What a Nanobody Needs to Cover a Patch on a Dabb Family Protein

The surface this nanobody covers is made of two loops, one face of a helix and a small piece of strand. It belongs to the target, a Dabb family protein from Actinomycetes. Nothing here has been tested at the bench: the structures and all effects on binding are a model's predictions.

Target sequence: MSIRHIVLFKFRSGVTWADPRVAEAARMSKSHGQHIDEIQEWWAGPDVYRRDNSYDFAVMGLFADHDALSRYQAHPHHQKGTVLWRELATWIVLDLDEERARQETS

Starting nanobody: QVQLQESGGGLVQAGGSLRLSCAGSGRISSNSFVAWFRQAPGKEREFVSSIDLKRGKTVYRDSVKGRFTIARDNAANAVYLQMNSLKPEDTAVYYCAAFDFDTLDLYWGQGTQVTVSS

Modelled complex:
């Protein structure tokens, strides 16, 4: 069962895109796709519309199975990202069964 | 590479007005977050105002709300801060910053002095 891993980040009070730690954290997270072999697909970036109820940043990854996702989560490069974000944001996670969730468009 | 330069600072009497400008050596992307900060001697740098250029959404520090206006000057490729009804407590060095949502780059200016005499 391939896993689509989705994480949405919301900045803590007083944190904005003008904070250099945010720029560093965002770049670190974006770079995971080039440093972590378990990642099959990787998407990372800020929200496009930035509405009052929007989250601020997201990552999305594809993993071959639960074990691959677990190795990613324990990976030192991922841990560097977590350390950077911990002081800047909270986040929520959603993991999908990629094959069951996928639909063809017609 | 974008480099930011603030201008428009100076000495003004209380109740007066100044307009600060933040301009880039290159284009400031229309998909940017631009913010003004200020720092008085012996104090920490504090947020003043911001604009999301794509959305047009503005935010103001409470103490400047109704007195200061941030807006884009499309013709000059700049963001300005119109400061009205100035008070001595507005005295500070004012800095602009711009974050580019496409490149994830953050740029800062070197600052411009604003001095409000009583």

One target loop presents T16, W17 and A18 and leads into the helix bearing P20, A23, A26 and R27. The strand supplies P46, followed by the loop holding Y49 and R50. Nanobody residues are numbered straight along the chain, without an antibody numbering scheme. Each mutant is made from and compared with the reference, the best design so far, which at first is the starting nanobody.

Mutant 1. Q: In the binder's CDR3, F99 rests against target W17 and A23, and F101 against W17, P46 and R50. What happens with F99V and F101W together? A: The predicted effect is strongly negative, and the reference stays. The model cannot place the mutant reliably. Valine may be too short to reach W17 and tryptophan too bulky for the space beside it, but either swap could be responsible.

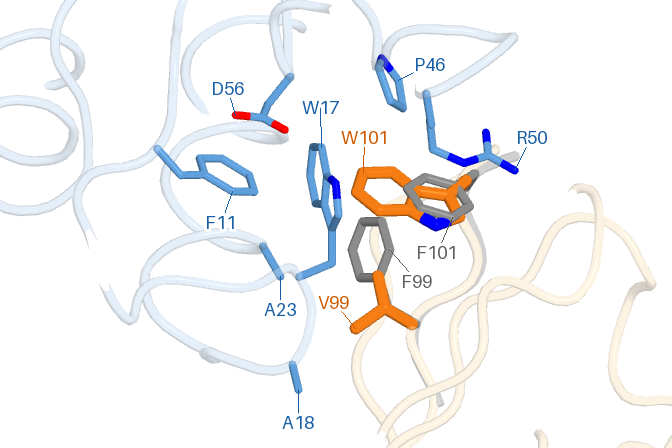
F99V and F101W laid onto the reference pose near target W17, A23, P46 and R50, with old side chains gray, new ones orange and target residues blue. Each close-up shows one of several predicted models, with close polar atoms joined by dashes; the discussion ignores those that don't recur across predictions.

Mutant 2. Q: Binder D52, in CDR2, forms a salt bridge with target R50, while L106, in CDR3, lies over A18, P20 and A23. How does D52Q with L106F fare? A: It comes out far behind in the prediction and is dropped. No dependable binding arrangement emerges. Glutamine gives up the charge pairing, and a rigid phenyl ring may sit poorly on those small target residues, though the two effects cannot be separated.

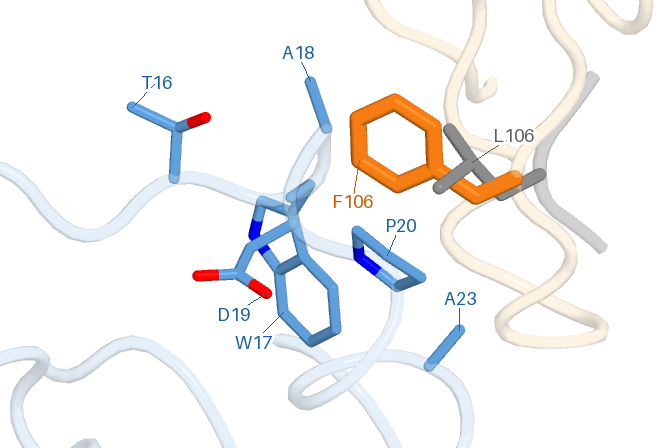
L106F laid onto the reference pose beside target A18, P20 and A23.

Mutant 3. Q: Binder L104, in CDR3, touches target A26 and P46 and hydrogen-bonds to R27 through its backbone. What if L104Q joins F99I, at the position facing W17 and A23? A: The pair is predicted to diminish binding sharply, so neither is kept. The docking is too uncertain to read contacts from. A polar amide may suit A26 and P46 badly, or branched isoleucine may fail to cover W17.

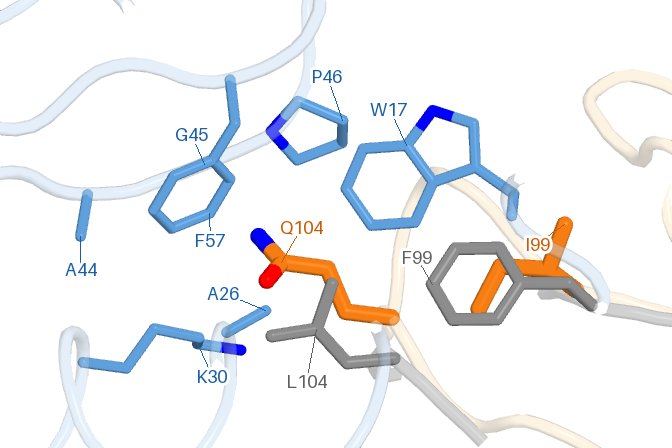
L104Q and F99I with target W17, A26, K30 and P46.

Mutant 4. Q: What comes of combining D52T, at the binder's salt bridge to target R50, with F101P, at the ring touching W17, P46 and R50? A: The predicted effect is heavily negative, leaving the reference unchanged. The model settles on no trustworthy complex. Proline removes a broad contact surface and constrains the loop's backbone, a plausible cause, although the lost charge at 52 may contribute.

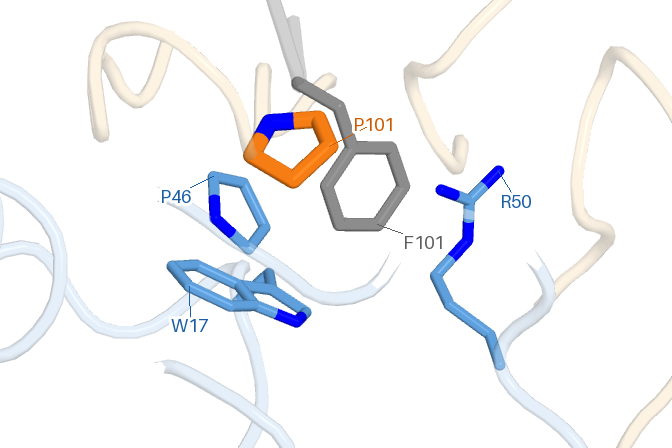
F101P laid onto the reference pose among target W17, P46 and R50.

Mutant 5. Q: Binder F33, in CDR1, lies along target T16, W17 and A18, and D105, in CDR3, only grazes R27. What do F33Y and D105H do? A: They are predicted to boost binding, and this mutant becomes the reference. Y33 keeps the same neighbors, H105 still just brushes R27, and binder L104 now also reaches target K30. Tyrosine preserves the ring and adds a hydroxyl that may suit a loop's polar edge, but this mutant cannot show which swap matters.

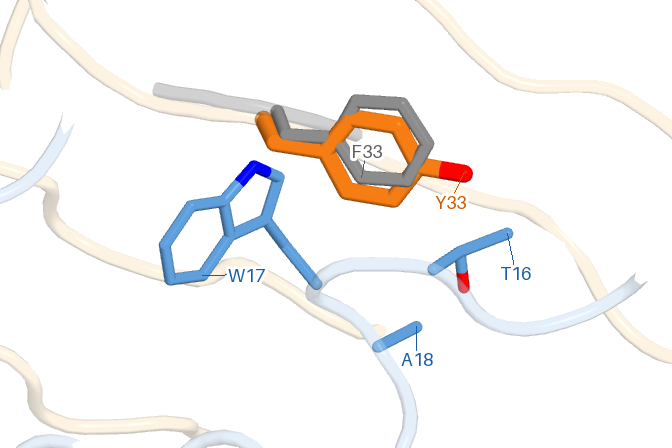
F33Y against target T16, W17 and A18.

Mutant 6. Q: Binder L104 now contacts target A26, R27, K30 and P46, and has its backbone bond to R27. What is the effect of L104W? A: The mutant comes out behind in the prediction, and leucine stays. Tryptophan retains those contacts and adds target A44, G45 and F57, yet binder F99 loses touch with A23. The large ring may shift the rest of CDR3, so touching more of the target need not mean fitting it better.

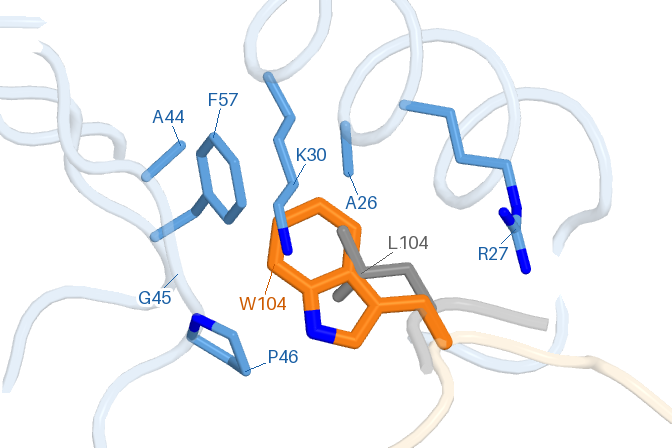
L104W with target A26, R27, K30, A44, G45, P46 and F57.

Mutant 7. Q: Binder Y33 covers target T16, W17 and A18, and F99 meets W17 and A23. How does the model treat Y33K with F99Y? A: Predicted binding is greatly diminished, and both swaps are discarded. No credible placement is found. Lysine trades a flat ring for a flexible, charged chain, and the new hydroxyl at 99 may be buried without a partner. Either could disturb the packing around W17.

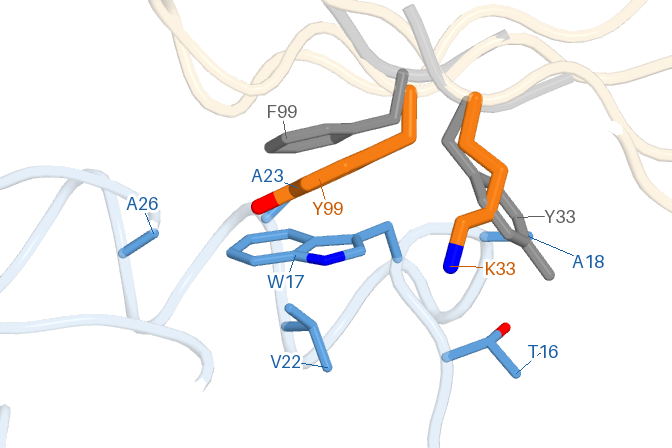
Y33K and F99Y laid onto the reference pose near target T16, W17, A18 and A23.

Mutant 8. Q: Binder L104 sits among target A26, R27, K30 and P46. What follows from L104E? A: In the prediction it falls far behind the reference, which stands. Glutamate forms a salt bridge with K30 and still touches P46, but loses A26 and R27, backbone bond included. Elsewhere, binder Y33 leaves A18, F99 leaves A23, and K57 loses its salt bridge to the target's own D52. An exposed charge pair apparently cannot repay the loss of nonpolar packing.

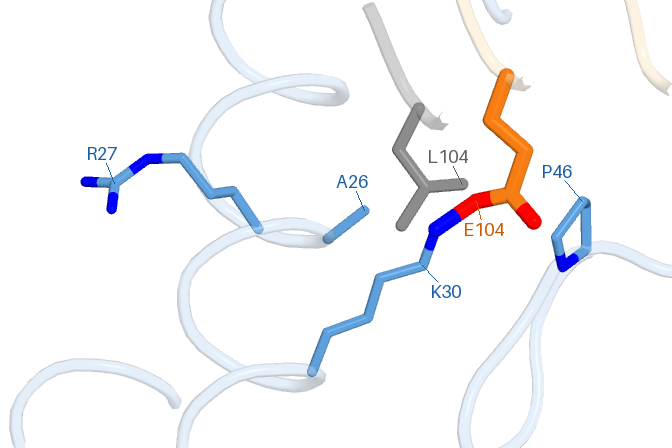
L104E with target A26, R27, K30 and P46.

Mutant 9. Q: In the reference, binder R55 of CDR2 leans on target Y49 and hydrogen-bonds to its backbone. What does R55F bring? A: The predicted effect is positive, and the swap is carried forward. The hydrogen bond goes, and phenylalanine lies against V48, Y49 and R50. This loop probably rewards a nonpolar ring, and removing a positive charge near R50 may also help.

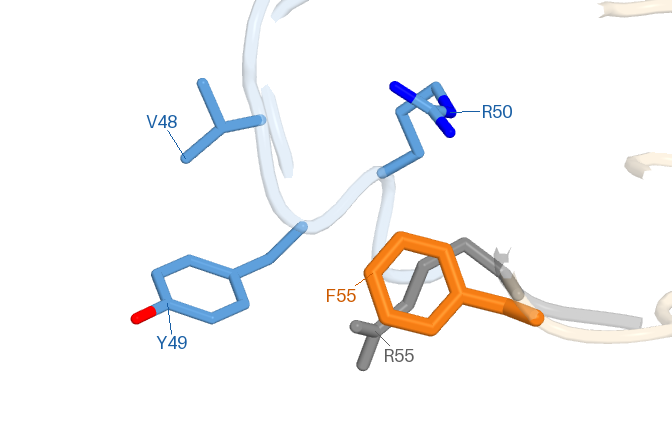
R55F beside target V48, Y49 and R50.

Mutant 10. Q: Binder F101 fits among target W17, P46 and R50. What does F101I do by itself? A: It is predicted to diminish binding severely and is not kept. The model no longer docks the nanobody with any certainty. Since isoleucine is also hydrophobic, the site seems to need phenylalanine's particular size and flat shape, which fits the earlier mutants carrying tryptophan or proline here.

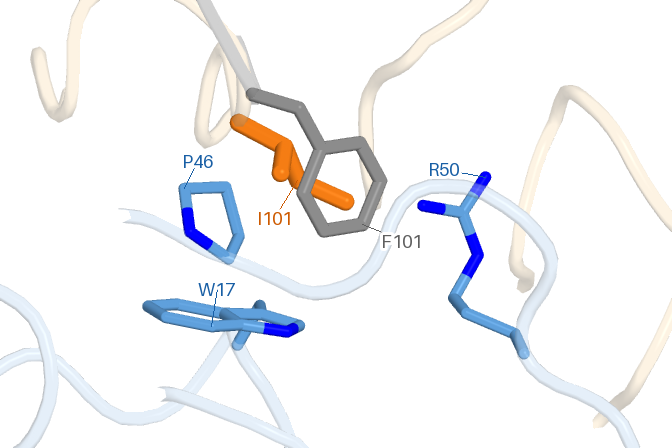
F101I laid onto the reference pose among target W17, P46 and R50.

Mutant 11. Q: Binder D52 still pairs with target R50. How does D52M compare? A: It comes out ahead in the prediction and becomes the reference. Methionine packs against R50 in place of the salt bridge. Binder K54 gains contact with V48, K57 with R50 and framework W108 with A18, while N31 loses its hydrogen bond to R50, F55 leaves R50 and Y33 leaves T16. The interface seems to resettle around nonpolar contact with the arginine. The salt bridge looks dispensable, so its loss alone may not explain the glutamine and threonine mutants.

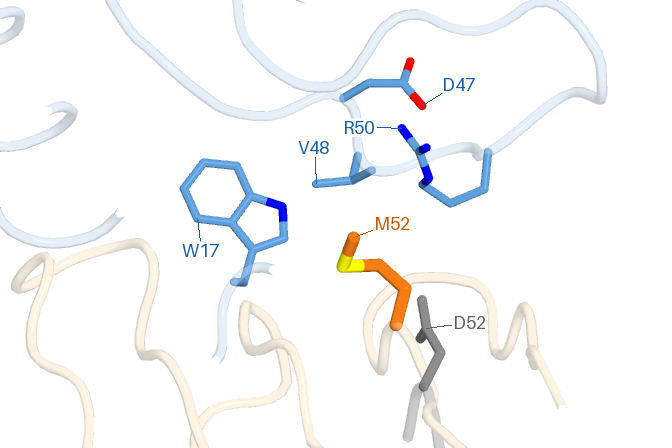
D52M with target W17, D47, V48 and R50.

Mutant 12. Q: Binder H105 makes only glancing contact with target R27. What happens when H105D restores the starting residue? A: The predicted effect is about neutral, and the reference keeps histidine. Aspartate likewise hardly meets R27, so this side chain appears to matter little. That points to F33Y as the useful swap in mutant 5, though the surrounding design has changed since.

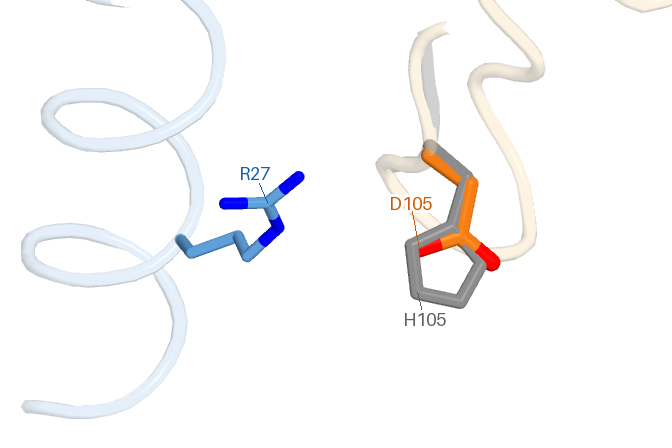
H105D near target R27.

Mutant 13. Q: Binder Y33 now rests on target W17 and A18, and A97, at the start of CDR3, scarcely reaches A18. What about Y33I with A97E? A: The predicted effect is very negative, so the reference remains. The mutant has no reliable modelled position. Losing the ring at 33 could weaken packing on W17, and glutamate could bury a charge next to A18, but neither is tested alone.

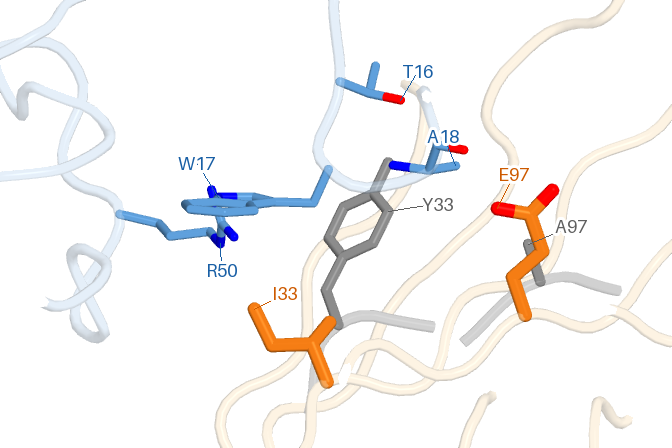
Y33I and A97E with target T16, W17, A18 and R50.

Mutant 14. Q: Binder A97 is at the fringe of target A18, while L104 touches R27 and K30 and keeps its backbone bond to R27. How do A97I and L104I fare? A: Together they are predicted to diminish binding and are set aside. I97 reaches A18, and I104 adds A26 to leucine's contacts, but binder Y33 and W108 both lose A18. The larger residue at 97 may crowd them out, although branching at 104 could also carry a cost.

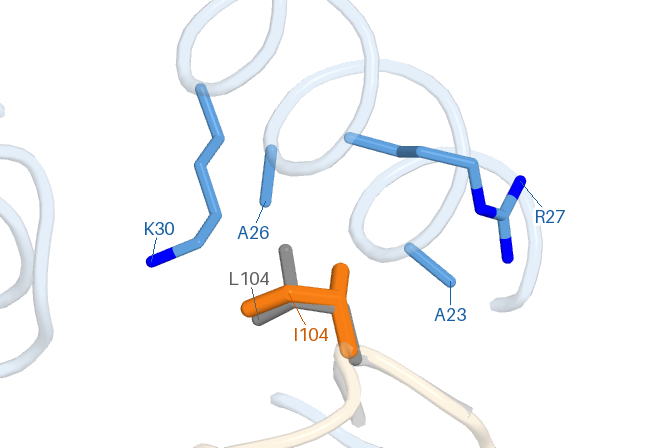
L104I against target A23, A26, R27 and K30.

Mutant 15. Q: Binder M52 lies on target R50, and F99 on W17 and A23. What results from M52L with F99M? A: The mutant comes out roughly level in the prediction, and the reference is retained. L52 touches V48 as well as R50, and M99 keeps phenylalanine's partners. Binder F101 gains V48, L104 gains A26 and H105 settles against R27, while K54 loses V48. Both positions seem to accept another nonpolar side chain of similar reach, unless a gain at one hides a loss at the other.

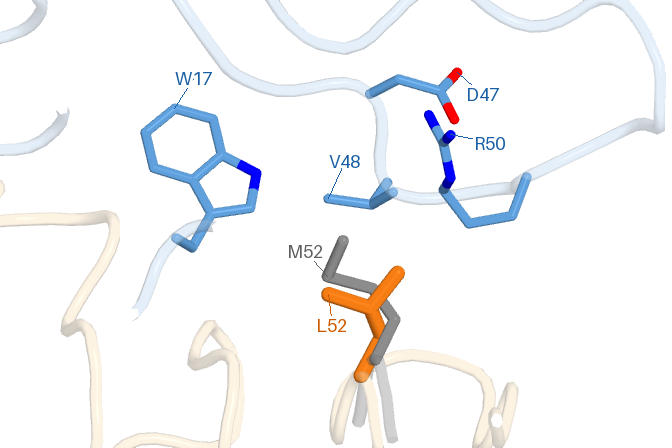
M52L with target W17, D47, V48 and R50.

Mutant 16. Q: Binder L106 sits on target A18 and P20. What does L106W do? A: It lands far behind in the prediction and is not adopted. The model finds no convincing way to seat it. There is probably too little room for a large ring where the target's loop enters the helix, a reading that also fits mutant 2 and its L106F.

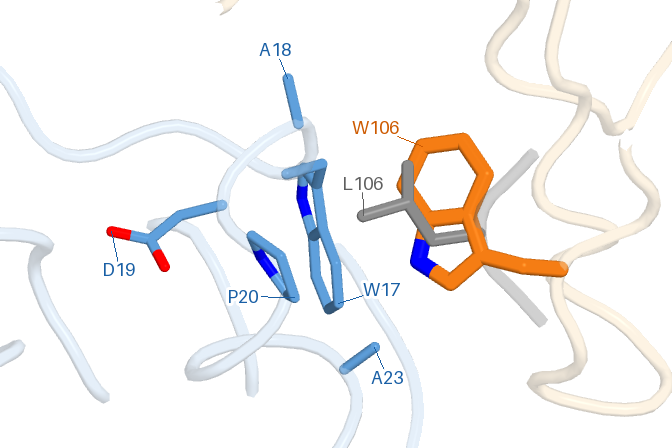
L106W laid onto the reference pose near target W17, A18, P20 and A23.

The best design overall is mutant 11, which carries F33Y, D52M, R55F and D105H. It comes out far ahead of the starting nanobody in the prediction, and its interface is modelled with confidence.

Final nanobody: QVQLQESGGGLVQAGGSLRLSCAGSGRISSNSYVAWFRQAPGKEREFVSSIMLKFGKTVYRDSVKGRFTIARDNAANAVYLQMNSLKPEDTAVYYCAAFDFDTLHLYWGQGTQVTVSS

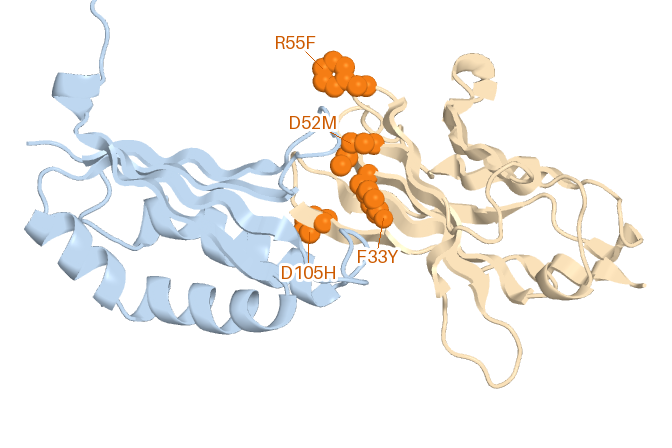
The whole final complex, with the target pale blue, the binder pale orange and side chains that differ from the start shown as orange spheres.

For this target, the predictions favor closely fitted, mostly nonpolar contacts. Around target W17 and A18, they favor tyrosine at binder position 33, phenylalanine at 101 and phenylalanine or possibly methionine at 99, with framework F37 and W108 alongside and a small residue probably best at 97. Along the helix they favor leucine at 104, with its backbone bond to R27, and leucine at 106. On the target's V48 to R50 loop, they prefer phenylalanine at 55 and methionine or perhaps leucine at 52 to the original charged residues, with K54 and K57 adding packing. Position 105 takes histidine or aspartate about equally well.

The clearest things to avoid, according to the predictions, are tryptophan at 104 or 106, glutamate at 104 and isoleucine at 101. Losing the ring at 33, or placing valine, isoleucine or tyrosine at 99, also looks risky, though those swaps appear only in pairs. Here an extra contact or salt bridge tends to accompany weaker predicted binding when it comes at the expense of the packing around target A18 and A23.